# Reshaping a minibinder for a plasmid stabilization protein

The target, a plasmid stabilization system protein from Oscillospiraceae, possibly a single domain of it: MDYRIRYLPVSRQNLDDILKYFSGFYPGTLLRFVMDQRQCIDNLRTQPLMYSVYADFPVYRHIPVGDYIVFYVVNESNRTVEIHRILNGKQNVQSILDKDIV

The starting binder, 81 residues long: NKKDKELVKLAYAFAKVDIQVHDAEVQGKSEEEVKEVFKKELKKAYKKITDKLSKKAKKAFEKFAENPDGDFTQFLKSLAQ

Let's look first at the site. The target's helices offered a greasy patch of L15, L19, L30, L31, V34 and M35, with charged R12, D16, R38 and R45 nearby, and a strand contributed R4 through Y7. The binder laid helix 1 across this surface, while helix 4 met the target around M35.

Nothing was tested at the bench, so every structure and every effect on binding is a computed prediction. At each step, a script mutated the best binder so far, which we'll call the baseline.

## V8L

The first step, V8L, was predicted to be severely damaging. The binder's V8, on helix 1, had nestled against target S23, P27 and L30, but with leucine no reliable binding arrangement emerged. Perhaps there was no room for an extra carbon. Valine stayed.

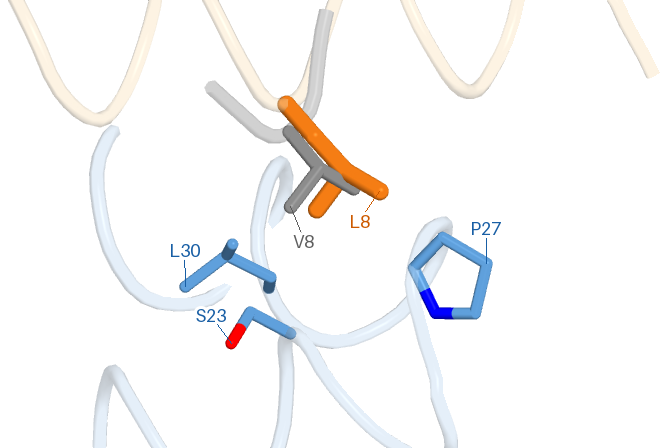
V8L is overlaid on the earlier pose near target S23, P27 and L30, with the old side chain gray, the new one orange and target residues blue. Here and below, any dashes link polar atoms that lie close in one sampled model; the text counts only contacts that most of the models share.

## A15T

With A15T, predicted affinity increased. Midway along helix 1, alanine had touched target V34, whereas threonine reached L15 and L19. Its small branch plausibly filled the greasy patch better, even though binder D18, I19 and L76 each gave up some packing. This became the baseline.

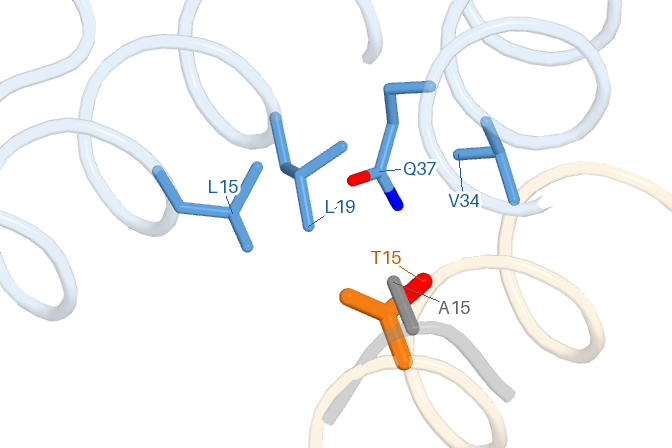
A15T is shown with target L15, L19, V34 and Q37.

## L7V, D18I and D23N

Combining L7V, D18I and D23N sharply decreased predicted affinity. On helix 1, L7 had rested on target L31, while D18 and D23 had formed salt bridges with target R38 and R12. The variant had no dependable pose. Removing both acids may have been costly, but we can't apportion blame, and all three mutations were discarded.

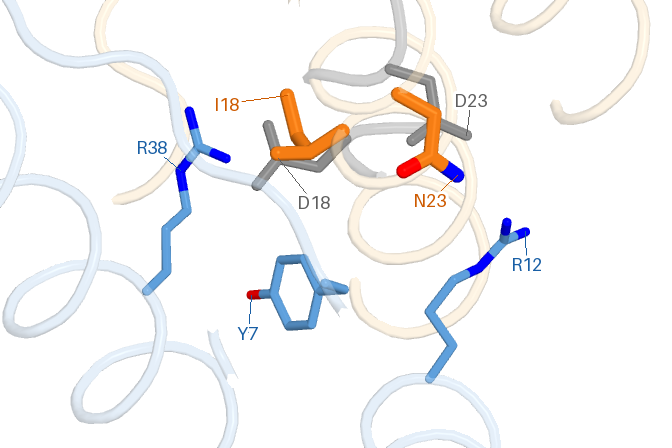
D23N and D18I appear with target Y7, R12 and R38.

## A11R, F14W and E25M

A11R, F14W and E25M together were predicted to be highly damaging. In helix 1, A11 had sat against target V34, F14 had lacked a steady partner, and E25 had made a backbone hydrogen bond with target R4 and a salt bridge with R45. No convincing complex remained. Crowding by arginine or the loss of the acid could be responsible. The baseline stood.

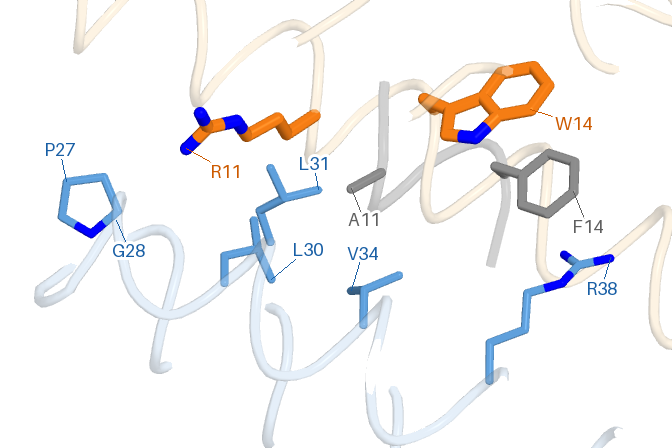
A11R and F14W are drawn with target P27, G28, L30, L31, V34 and R38.

## L7Q, D18Q, T73I and L76D

Predicted affinity decreased with L7Q, D18Q, T73I and L76D. The binder's Q7 still touched target L31, but neutral Q18 let go of R38. On helix 4, D76 took up a salt bridge with that arginine, and position 73 shifted from target M35 to R38 and D42. The relocated bridge apparently did not compensate for the other changes, and none was kept.

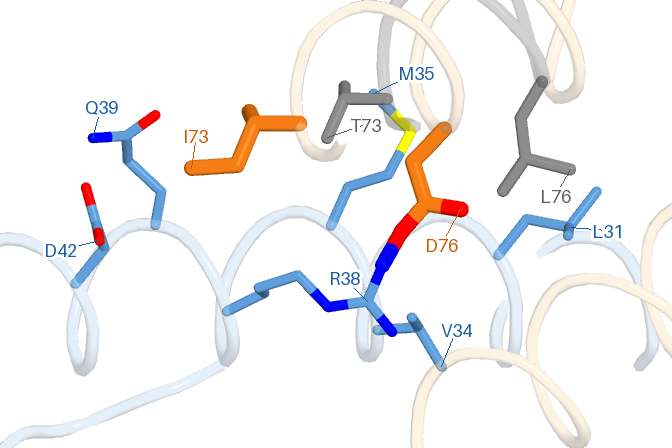
T73I and L76D are seen with target L31, V34, M35, R38, Q39 and D42.

## D23S

On its own, D23S was predicted to be damaging. The binder's aspartate had paired with target R12, whereas the short, neutral serine found no lasting partner. Giving up an interaction with nothing in return probably explains the drop, and the mutation was set aside.

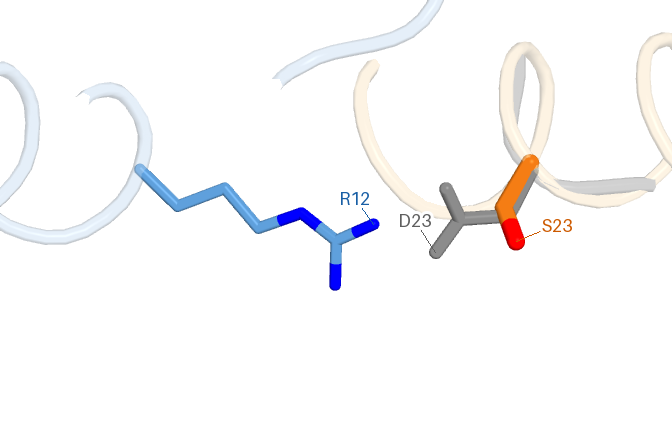
D23S is shown beside target R12.

## V26A

V26A decreased predicted affinity. Near the end of helix 1, both valine and alanine leaned on target R6, and binder I19 even regained contact with target L15. These contacts offer no clear explanation. The baseline was unchanged.

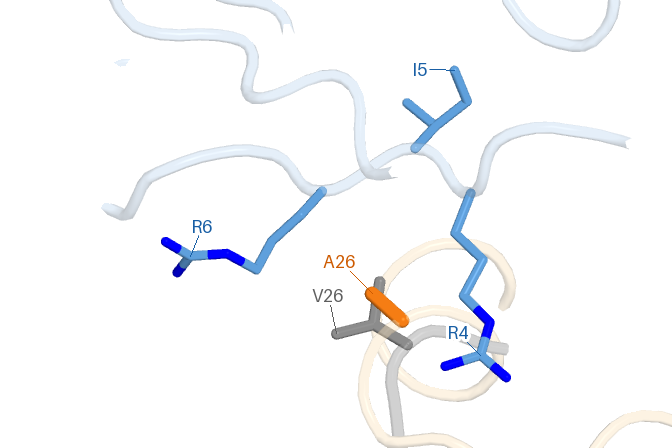
V26A appears with target R4, I5 and R6.

## K16M, I19V and D23N

The combination of K16M, I19V and D23N was predicted to be advantageous. All three lay on helix 1. Binder K16 had formed a salt bridge with target D16, while methionine spread over L15, D16 and L19. Binder V19 preserved isoleucine's contacts with target Y7 and R12. Binder N23 exchanged the R12 salt bridge for packing against target Y7 and a hydrogen bond to its backbone.

Elsewhere, binder V8 reached target L31 and binder Y12 added a hydrogen bond to the backbone of target D16, though binder K77 left M35. So two salt bridges went, and packing and hydrogen bonds seem to have more than repaid them. No single mutation can take the credit, and all three entered the baseline.

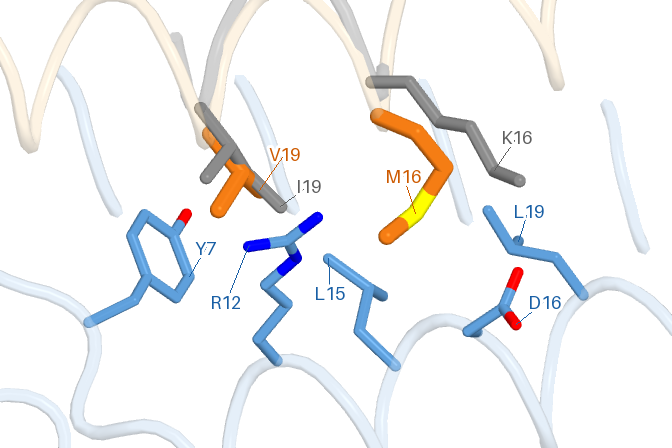
I19V and K16M are drawn with target Y7, R12, L15, D16 and L19.

## Q81S

Q81S was predicted to be tolerated, leaving things about level. Neither side chain engaged the target consistently from the binder's terminal loop, which probably explains the indifference. Glutamine was retained.

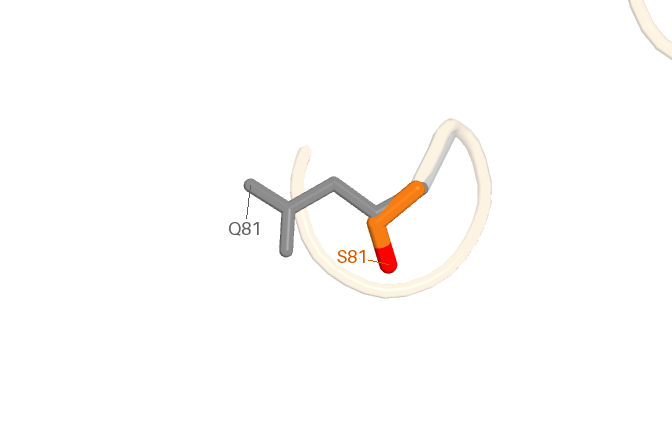
Q81S is shown with no target residue near enough to draw.

## Y12Q, H22S, N23A and T73I

A large decrease in predicted affinity followed Y12Q, H22S, N23A and T73I. Binder Y12 had hydrogen-bonded to the side chain and backbone of target D16 and lain against L19 and K20, but glutamine kept only L19. Binder S22 still touched target I5 and Y7, without histidine's hydrogen bond to R45. Binder A23 lost its hold on Y7 and merely grazed R12.

On helix 4, I73 sat more firmly on target M35 and R38. That gain was probably outweighed by the hydrogen bonds stripped from helix 1, and the set was dropped.

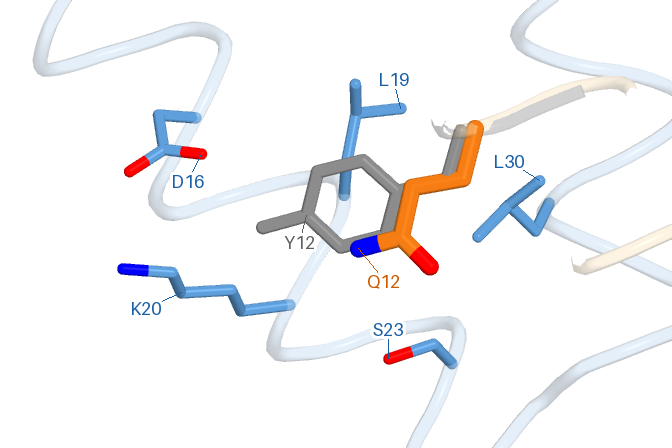
Y12Q is seen with target D16, L19, K20, S23 and L30.

## E25D

Conservative as it looked, E25D was predicted to be severely damaging. The binder's glutamate had held target R45 through a salt bridge and R4 through a backbone hydrogen bond. Aspartate held neither, and the binder adopted a different pose. The charge was identical, so the reach of one extra methylene seems to have mattered. E25 remained.

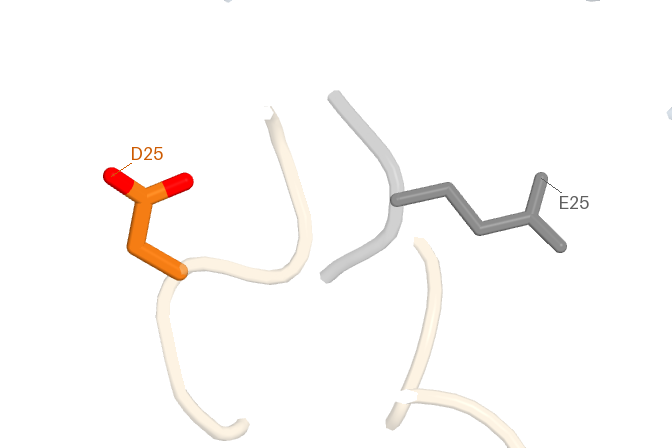
E25D is shown with the old binder overlaid on the new pose and no target residue close enough to draw.

## L7G

Predicted affinity decreased with L7G. Leucine had rested against target L31, which glycine only brushed, and binder M16 slipped off target L19. Glycine offers no side chain for packing and tends to loosen helices, so either effect may have contributed. It was not adopted.

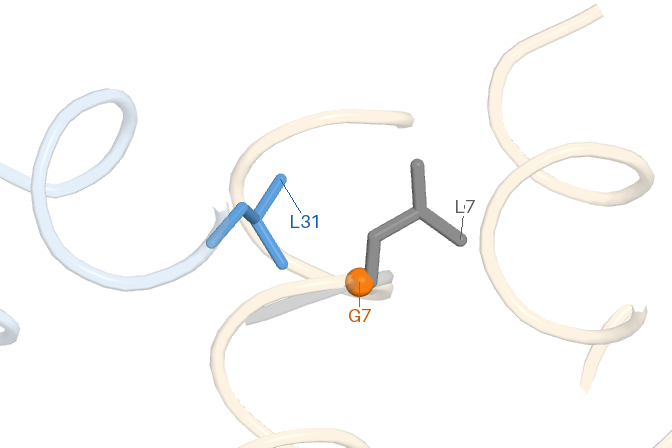
L7G appears beside target L31.

## F14W

Taken alone, F14W was predicted to be damaging. In this baseline, binder F14 lay against target R38, and tryptophan did likewise. The larger ring may have fitted less comfortably, but the contacts don't settle the matter. The baseline held.

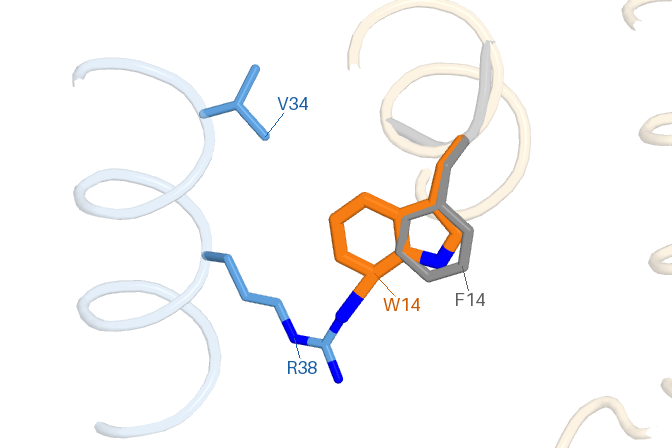
F14W is drawn with target V34 and R38.

## L7R, F14Y, V21A and V26A

Together, L7R, F14Y, V21A and V26A increased predicted affinity. Along helix 1, R7 kept the contact with target L31, presumably through its aliphatic stem. Y14 stayed on target R38, a natural partner for an aromatic ring. A26 still touched target R6, and position 21 had no steady partner before or after. Binder E25 gained packing on target R4, while H22 lost its hydrogen bond to R45.

Such similar contacts leave the gain unexplained. Notice that V26A had been unfavorable alone in an earlier baseline, so its own contribution here was uncertain. All four were carried forward.

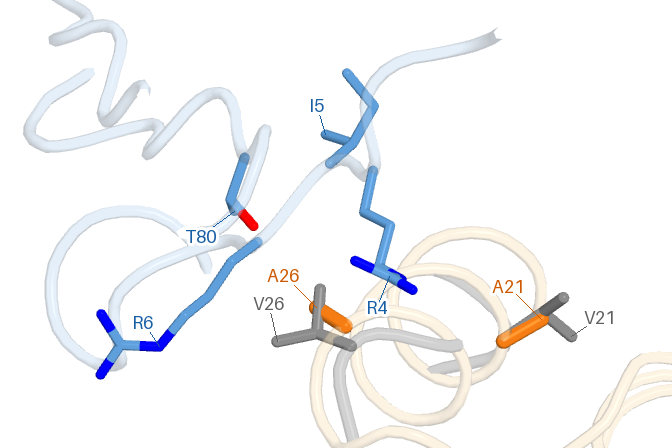
V26A and V21A are shown with target R4, I5, R6 and T80.

## H22D, F64L and S78K

H22D, F64L and S78K were jointly predicted to be damaging. Binder H22 had lain against target I5 and Y7. Aspartate kept I5 and formed salt bridges with R38 and R45, but left Y7. Binder T15 and D18 gained packing, while A11, Y14 and T73 lost theirs.

Positions 64 and 78, on helices 3 and 4, made no steady target contact, though they could have affected the fold. The new charge pairs apparently did not cover the losses, and the variant was discarded.

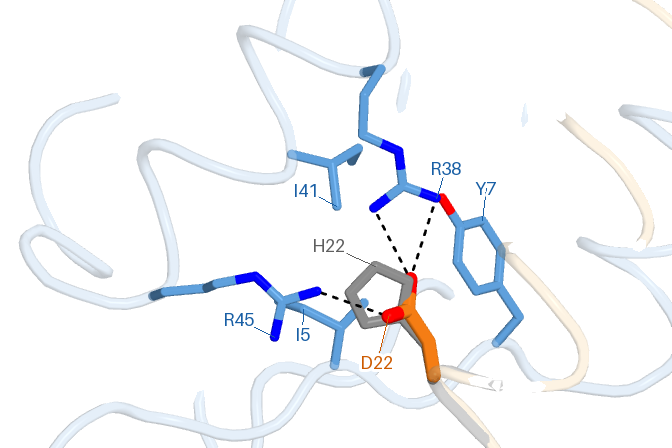
H22D is seen with target I5, Y7, R38, I41 and R45.

## D4E, T15V, T73V and K77L

With D4E, T15V, T73V and K77L, predicted affinity decreased. On helix 1, E4 settled against target P27, which aspartate had only skimmed, and V15 added target L15 and V34 to threonine's L19 contact. On helix 4, V73 stayed on target M35, while L77 lost lysine's faint touch there. The extra packing gives no obvious reason for the decline. None of these mutations was kept.

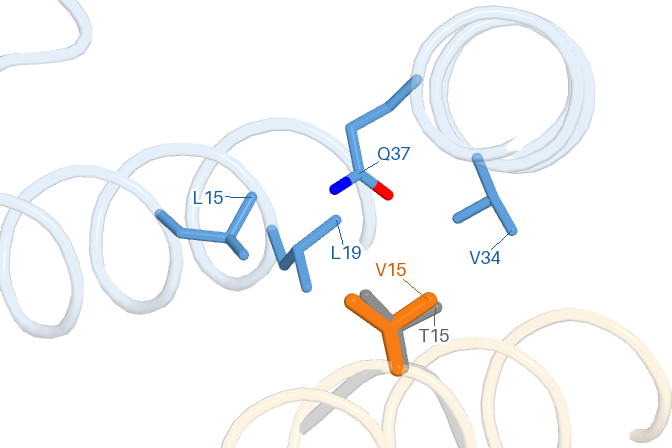
T15V appears with target L15, L19, V34 and Q37.

## The resulting binder

The best design overall carried L7R, F14Y, A15T, K16M, I19V, V21A, D23N and V26A: NKKDKERVKLAYAYTMVDVQAHNAEAQGKSEEEVKEVFKKELKKAYKKITDKLSKKAKKAFEKFAENPDGDFTQFLKSLAQ

Its predicted binding was far better than the starting binder's, and its interface was modelled with confidence.

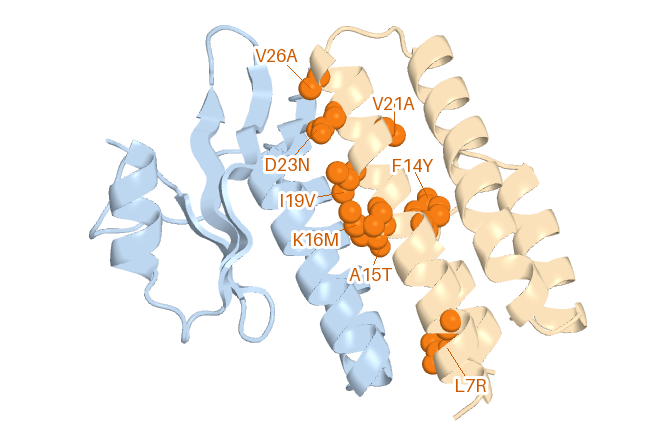
The whole final complex shows the target in pale blue, the binder in pale orange and the side chains that differ from the start as orange spheres.

## What this target wants

The predictions favored an interface carried by helix 1, with helix 4 lending T73 to target M35. Over the target's greasy patch, they favored compact binder residues V8, A11 and T15, flexible M16, and a side chain at position 7 long enough to rest on target L31.

Around that patch, the favored binder had Y12 hydrogen-bonding to target D16, and Y14 and acidic D18 meeting target R38. Along the target's strand, binder V19, H22 and N23 gathered around Y7, with asparagine bonding to its backbone, while the long, acidic E25 reached target R45. Many of these choices were tested only in groups.

The clearest things to avoid, according to the single-mutation predictions, were leucine at binder position 8 and aspartate at 25, followed by glycine at 7, tryptophan at 14 and serine at 23. Adding salt bridges or greasy contacts did not by itself guarantee higher predicted affinity.